The binder covered an exposed strand of its target, the asymmetrical bis(5'-nucleosyl)-tetraphosphatase from Endomicrobiia, together with the neighboring helix and nearby loops. This surface offered backbone groups for strand pairing beside a mixture of hydrophobic and polar side chains. The binder was a 77-residue minibinder. All complexes described here were modelled, and the outcomes drawn from them are predictions, not measurements.

Target sequence: MLKEFSCGAVVYKVESGQPVFLLVFSKRNGNWGFPKGHIESGETEKSAAKREIFEETGISEIEFVGNFRAEDTYIISGALKETKDKPVEKHSVYFLAKALIETEKYDVNEISEVAWFNKADAKNKLSFENQKKMLELANEAIIKTEGI

Starting binder: DKLYDYIISIIGPGEDGKDFYVSASIKDLSSDDPNNNKLIFGFNYKGKVTDKESAEKTAKELKKIAEEKLEEYKKKQ

Co-folded model of the target and the binder:
Amino acid sequence: MLKEFSCGAVVYKVESGQPVFLLVFSKRNGNWGFPKGHIESGETEKSAAKREIFEETGISEIEFVGNFRAEDTYIISGALKETKDKPVEKHSVYFLAKALIETEKYDVNEISEVAWFNKADAKNKLSFENQKKMLELANEAIIKTEGI
Amino acid sequence: DKLYDYIISIIGPGEDGKDFYVSASIKDLSSDDPNNNKLIFGFNYKGKVTDKESAEKTAKELKKIAEEKLEEYKKKQ
Repeated sequence: MLKEFSCGAVVYKVESGQPVFLLVFSKRNGNWGFPKGHIESGETEKSAAKREIFEETGISEIEFVGNFRAEDTYIISGALKETKDKPVEKHSVYFLAKALIETEKYDVNEISEVAWFNKADAKNKLSFENQKKMLELANEAIIKTEGI
Repeated sequence: DKLYDYIISIIGPGEDGKDFYVSASIKDLSSDDPNNNKLIFGFNYKGKVTDKESAEKTAKELKKIAEEKLEEYKKKQ
């Protein structure tokens, strides 16, 4: 069984007293999700997360919030292969990142692969229960940190 | 042939080092349009899970449930 290790973050900002969340659409997987990717040689988890956020969304001005670090360990398999399932075990680590300055180089909501959503809309865009749970954990931490 | 993707997931430990969350999701990927991929089954284990060994045991139980739901879904197709 192949194992993959990725780092990313739930990226948020506060608008009108409410958190809004940054999601990316993966054309490869056909799903909305959080920005993340594989750790490269010589990176820490946080440096990998910061690099992946920038590469996928164009946002470089972030602050990691609190001690938030949540792991999502899961197995993806095609349910039916005639000869053998080739499952992949994925380990993803998510930090919580507040966007300090939205990049003025990109209109994030006009990039078809990247957009900001309030909590309810983000939950609906996320296809899988593990992603919805990660959003919930992040939202709880944001409310606590931001006092909202 | 129909194509299905399923995920059995353990999230945790939480910030306090104790809480784990276990879920299952099944998606029908048979459409040519990825925006039409359909969630067949989504389930979060609602009991308290406070260690990794218990989370792994719960994940195996959810896997069996997910496989049963997928088989039911296939029979209706």

At the start, the binder's first strand paired with the target through backbone hydrogen bonds, from Y4, I8, I10 and G12 to target A79, I75, T73 and E71, respectively. Binder I7 lay against target Y74, I76 and F128, and the second strand reached target F128, K133 and L137. Each step mutated the working design, the best binder up to that point.

## Step 1: Positions 10, 37 and 43

I10R+N37Q+F43L ranked far worse. First-strand I10 had paired with the backbone of target T73, while loop residue N37 and third-strand F43 had only grazed target G30 and E129. The variant could not be placed reliably. Losing strand-favoring isoleucine may have disturbed the pairing, but no mutation was tested alone.

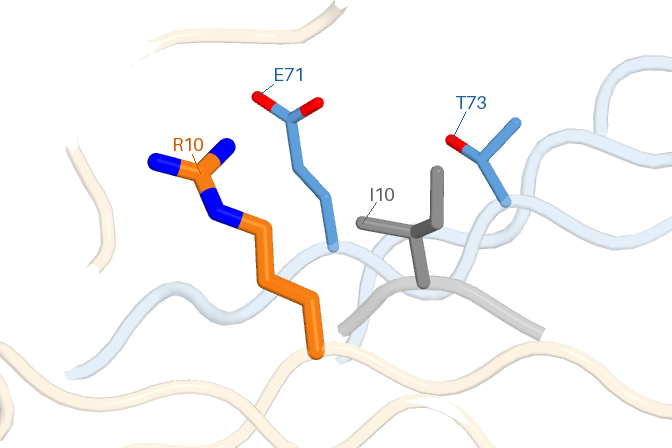
I10R near target E71 and T73, overlaid on the earlier pose, with the old side chain gray, the new one orange and target residues blue. Each close-up shows one of several predicted models, with close polar atoms joined by dashes; the description keeps to bonds found in a majority of the models.

## Step 2: Position 9

With S9M, predicted affinity fell sharply. The first-strand serine had nestled against target Y74 and N130, and the methionine variant found no dependable binding position. The longer side chain probably lacked room between the target's strand and helix.

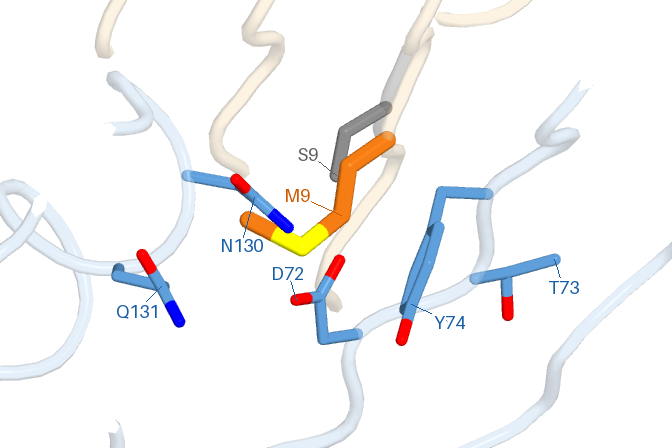
S9M, overlaid on the earlier pose, near target D72, Y74 and N130.

## Step 3: Positions 15 and 39

E15D+L39D was computed to be unfavorable. Loop residue E15 had brushed target F68, and third-strand L39 had brushed target S127. The variant's placement was uncertain, and such light contacts explain little, although aspartate is generally a poor substitute for leucine in a strand.

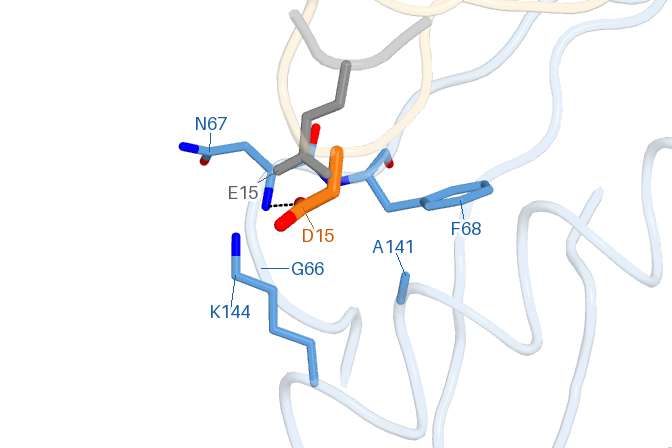
E15D near target N67 and F68.

## Step 4: Position 27

The modelled interface deteriorated with K27R. This second-strand lysine had rested on target F128, and with arginine no reliable complex emerged. Since the charge was conserved, the broader tip of arginine may have been the difficulty. The starting binder remained the working design.

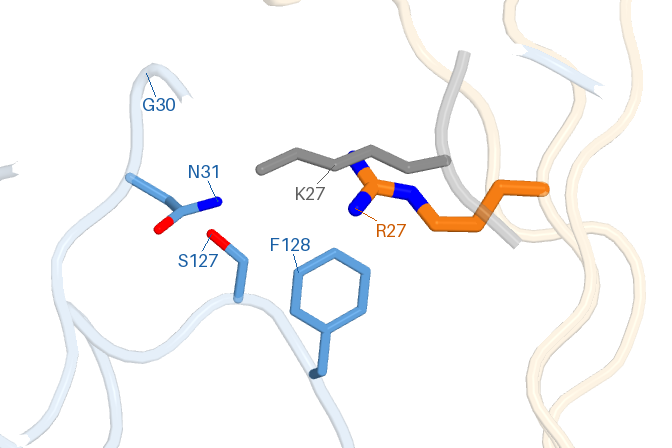
K27R near target N31, S127 and F128.

## Step 5: Position 11

I11L ranked better and was carried forward. In the first strand, isoleucine had touched target D72, N130 and K133, whereas leucine exchanged N130 for M134. Branching farther from the backbone, it plausibly fitted better against this hydrophobic helix residue. Elsewhere, binder S23 gained a hydrogen bond to the backbone of target N130, and binder D5 and P34 met target F128 and F25, respectively.

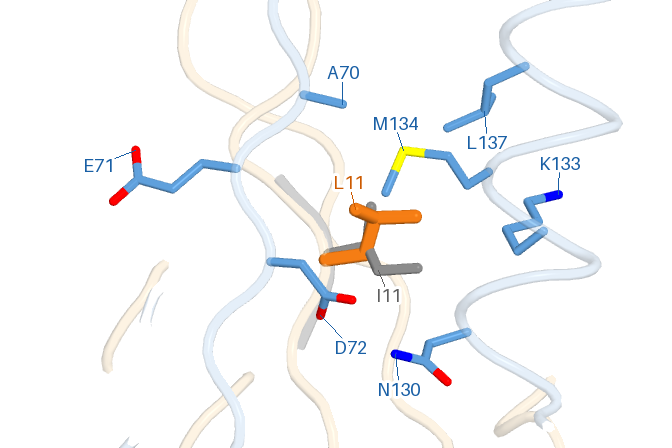
I11L among target D72, N130, K133 and M134.

## Step 6: Position 9

S9H was computed to be strongly unfavorable. Serine in the working design hydrogen-bonded to target D72 and touched N130. Histidine bonded to both and reached Y74, but binder S25 and K27 lost their hydrogen bonds to target E129 and S127. Together with the methionine result, this suggested that a large residue here displaces the binder, even when it makes attractive local contacts.

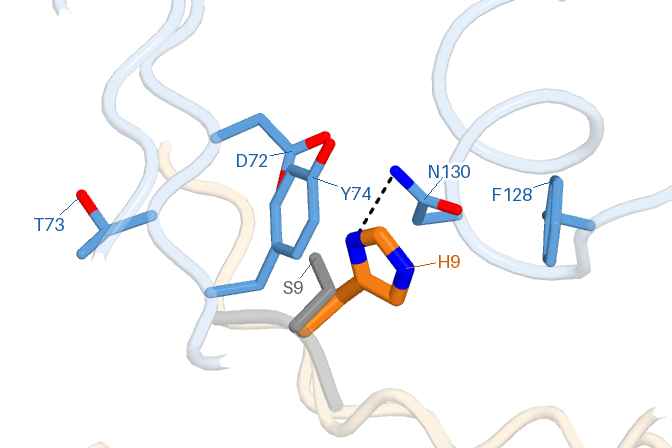
S9H beside target D72, Y74 and N130.

## Step 7: Positions 23 and 29

Predicted affinity fell with S23I+L29R. Second-strand S23 traded its hydrogen bond to the target N130 backbone for side-chain packing against E129, N130 and K133. Loop position 29 lost its faint contact with target N29, and binder S25 and K27 lost hydrogen bonds too. Isoleucine may have suited this polar patch poorly, though its effect was not isolated.

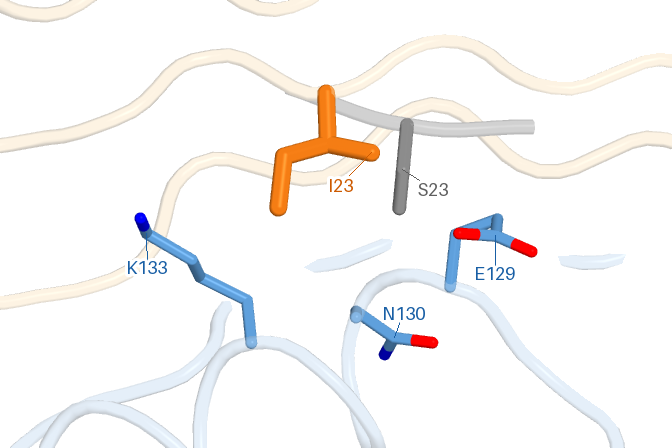
S23I facing target E129, N130 and K133.

## Step 8: Positions 4, 8 and 29

Y4N+I8V+L29F ranked much worse. In the first strand, Y4 had skimmed target G78, A79 and L80, and I8 had paired with target I75. Loop residue L29 had only just reached target N29. The variant had no trustworthy placement, and since valine can make the same backbone bonds as isoleucine, the contacts left the loss unexplained.

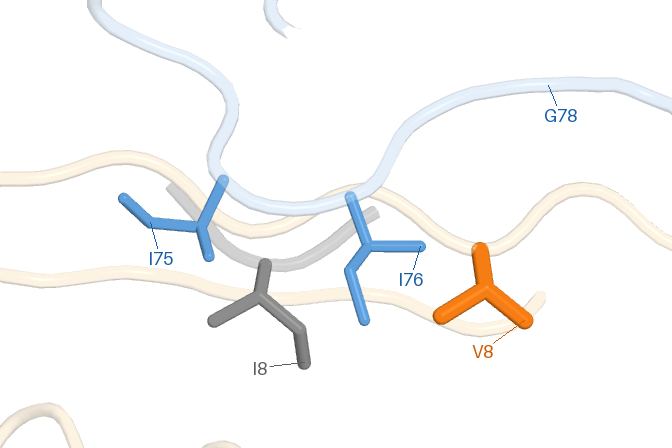
I8V, overlaid on the earlier pose, near target I75 and I76.

## Step 9: Position 42

G42N was computed to be unfavorable. The third-strand glycine had scarcely met target E129, whereas asparagine lay against it and formed hydrogen bonds that included its backbone. An amide suits such a partner, so these contacts did not account for the decline.

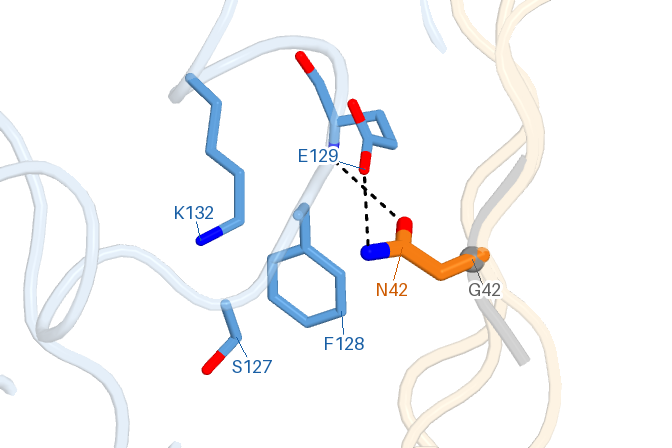
G42N near target S127, F128 and E129.

## Step 10: Position 6

With Y6I, the modelled interface deteriorated. The first-strand tyrosine had lightly touched target I76 and S77. Isoleucine paired with the S77 backbone, and binder Y4 with target A79. However, binder S23 lost its bond to target N130, and binder D5 and K27 left target F128 and S127. In this background, the added pairing apparently did not repay those losses.

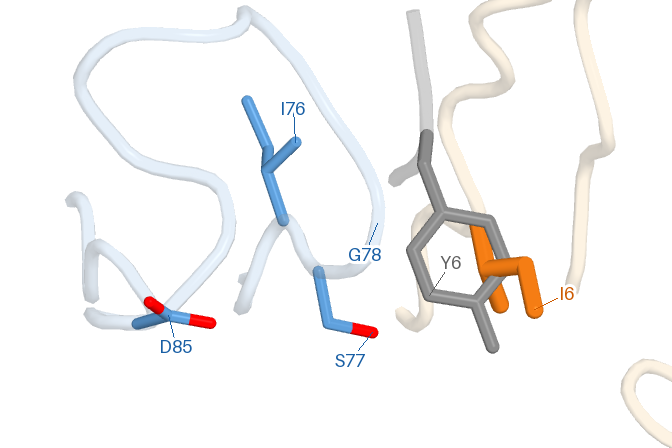
Y6I beside target I76 and S77.

## Step 11: Positions 1, 4 and 5

D1Y+Y4L+D5H caused a steep fall in predicted affinity. Terminal D1 had formed a salt bridge with target K81. In the first strand, Y4 had grazed target G78 to L80, and D5 had bonded to target N31 and touched F128. No credible binding position remained. Removing acidic side chains may have contributed, but the mutations could not be separated.

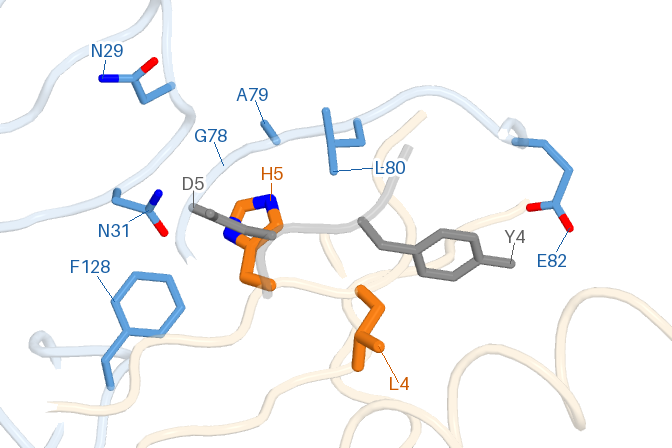
D5H and Y4L, overlaid on the earlier pose, near target N31, A79, L80 and F128.

## Step 12: Positions 12 and 13

The modelled interface improved with G12R+P13Y, which joined I11L in the working design. At the end of the first strand, arginine kept glycine's backbone pairing with target E71 and added a salt bridge to it. Proline had hardly reached E71, whereas tyrosine lay on target K133 and L137, taking up the L137 contact that binder Y21 lost. Charge pairing and aromatic cover of the helix were both plausible contributors.

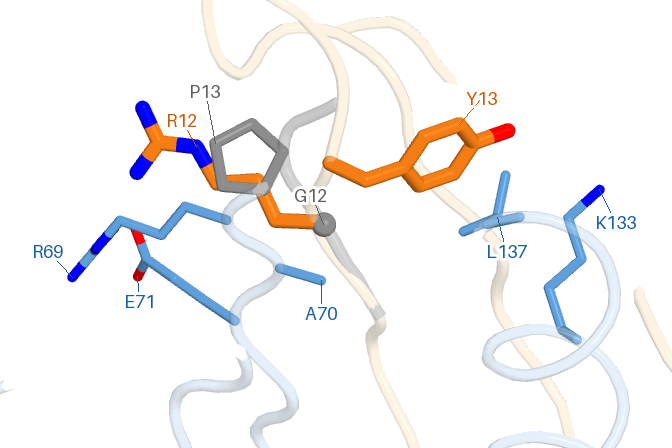
G12R and P13Y with target E71, K133 and L137.

## Step 13: Positions 21, 29 and 42

Y21F+L29V+G42N ranked far worse. Second-strand Y21 had leaned on target K133, loop residue L29 had no lasting target contact, and G42 sat just within reach of target E129. The variant's placement was unresolved, so the cost could not be assigned to the missing tyrosine hydroxyl or to either other change.

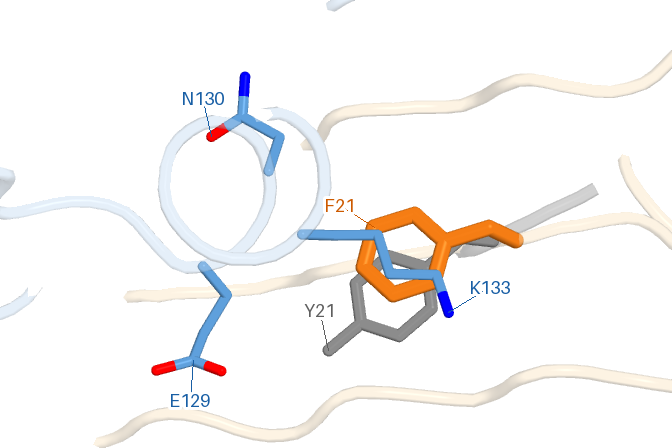
Y21F, overlaid on the earlier pose, near target E129, N130 and K133.

## Step 14: Positions 6, 37 and 42

Predicted affinity rose with Y6I+N37H+G42N, and all three were kept. I6 preserved the backbone pairing with target S77 that tyrosine by then also made, while loop position 37 gave up a marginal contact with target G30. Where glycine had grazed target E129, N42 bonded to the backbones of S127 and E129 and lay against F128 and E129. Binder S9 gained a bond to target N130, although binder S25 and K27 lost bonds to target E129 and S127.

Y6I and G42N had each ranked worse alone in an earlier background. Their value therefore seemed to depend on the residues at positions 12 and 13, on each other, or on H37.

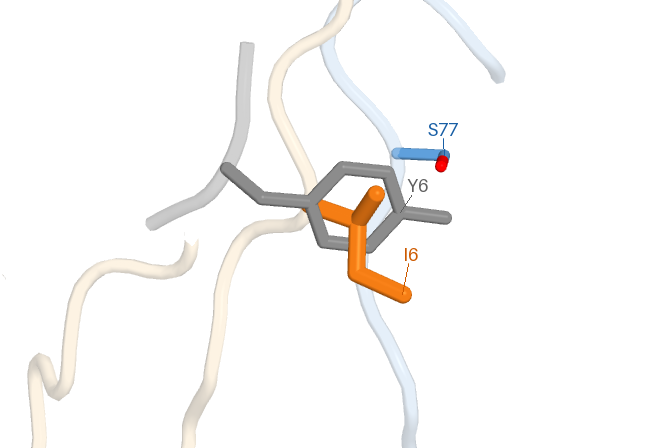
Y6I beside target S77.

## Step 15: Positions 12, 13 and 70

R12W+Y13Q+L70M was computed to be highly unfavorable. Tryptophan kept the backbone pairing with target E71 and lay against it, but offered no complementary charge. Glutamine touched target F68 and L137, abandoning the K133 contact of tyrosine. Position 70, in the binder's helix, stayed off the interface. Binder N42 also lost its bond to the target E129 backbone. Poorer cover of the target helix was one possible cause.

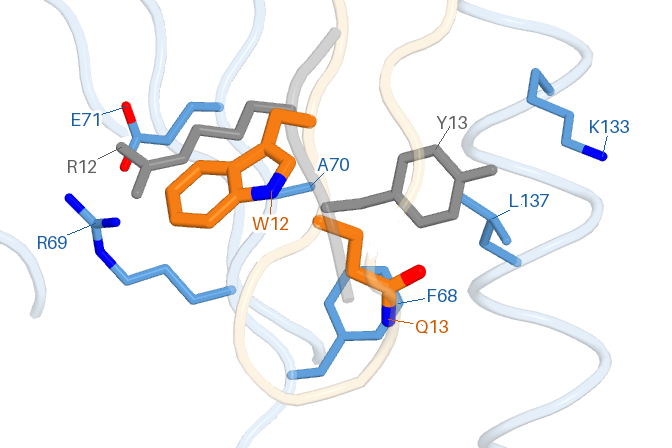
Y13Q and R12W near target F68, E71, K133 and L137.

## Step 16: Positions 6, 13 and 42

The modelled interface deteriorated greatly with I6Y+Y13P+N42S. Tyrosine at position 6 lost the backbone pairing with target S77, and proline at 13 retained target L137 but not K133. Serine at 42 still bonded to target E129, yet lacked asparagine's bonds to the target backbone and its contact with F128. A new pairing of binder G14 with target R69 evidently did not compensate for the combined losses.

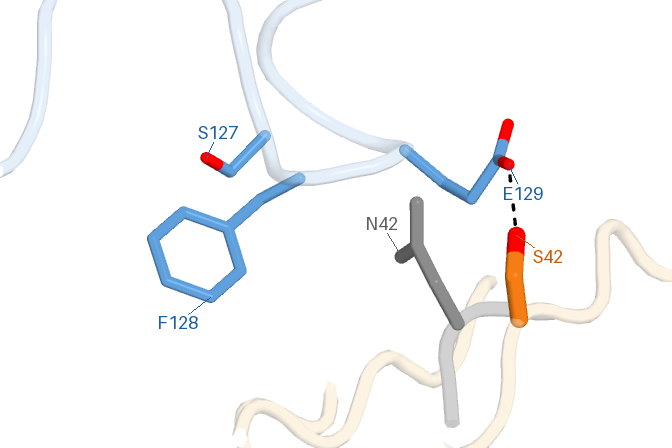
N42S near target S127, F128 and E129.

## Step 17: Positions 5 and 76

D5W+K76N left predicted affinity about the same and was not adopted. First-strand D5 had rested on target I76, and tryptophan extended that contact to L80. Position 76, in the binder's helix, had no steady target partner in either form. The extra hydrophobic contact brought no evident benefit.

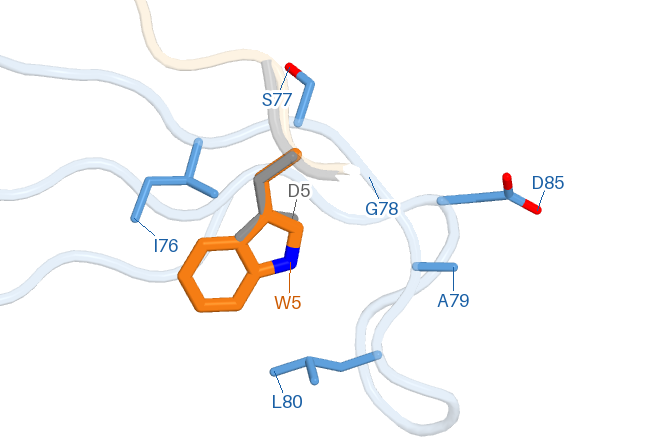
D5W near target I76 and L80.

## Step 18: Positions 5, 34 and 74

D5N+P34V+K74F ranked about level with the working design, which was retained. Asparagine kept aspartate's contact with target I76, suggesting that charge at position 5 was dispensable in this background. Loop residue P34 had sat against target R28 and N29, which valine only skimmed, and helix position 74 remained away from the target.

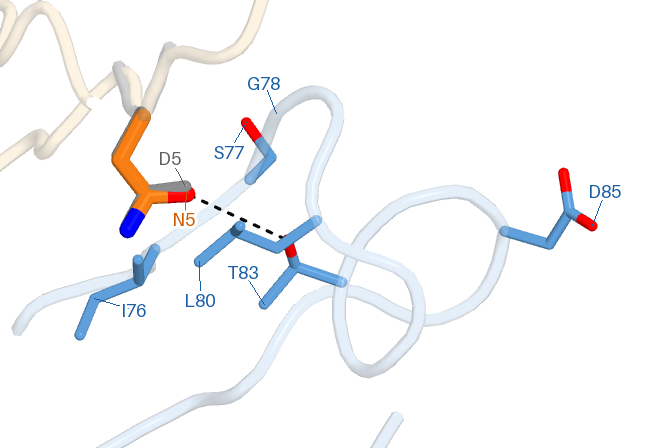
D5N near target I76 and S77.

## The resulting design

The best design was that of step 14, carrying Y6I+I11L+G12R+P13Y+N37H+G42N. It ranked far better than the starting binder, and its interface was predicted with confidence.

Final binder: DKLYDIIISILRYGEDGKDFYVSASIKDLSSDDPNNHKLIFNFNYKGKVTDKESAEKTAKELKKIAEEKLEEYKKKQ

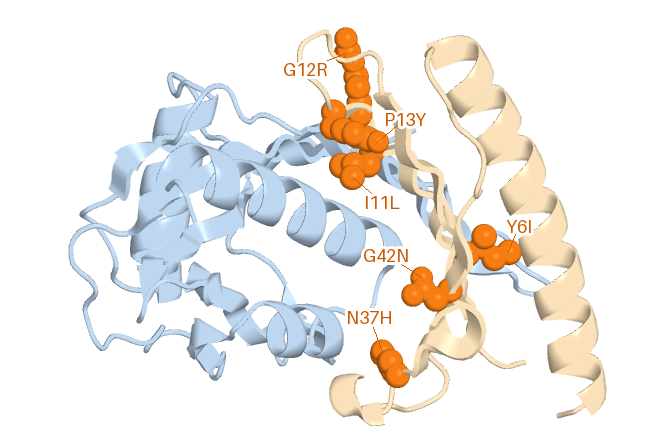
The whole final complex, with the target pale blue, the binder pale orange and side chains that differ from the start as orange spheres.

## What the target wants

The predictions favored a binder built on strand pairing, with positions 4, 6, 8, 10 and 12 bonded to the backbones of target A79, S77, I75, T73 and E71. Between them, hydrophobic I7 covered target Y74, I76 and F128, a small polar serine at 9 bonded to target D72 and N130, and leucine at 11 reached target M134.

Arginine at 12 and tyrosine at 13 were favored as a pair. The tyrosine's cover of target K133 and L137 persisted in the final model, whereas the arginine's salt bridge did not. Binder Y21 also lay along that helix, and S25 and L39 touched target F128. Lysine at 27 bonded to target N29 and N31, and D1 paired with target K81. Asparagine at 42 gripped target S127 to E129, but was favorable only alongside I6 and H37, with R12 and Y13 already present.

The predictions argued against bulky residues at 9 and arginine at 27, and, less specifically, against combinations that replaced Y4, Y13 or Y21. Position 5 tolerated both tryptophan and asparagine in the final background. Added local contacts were a poor guide when they came at the expense of hydrogen bonds elsewhere.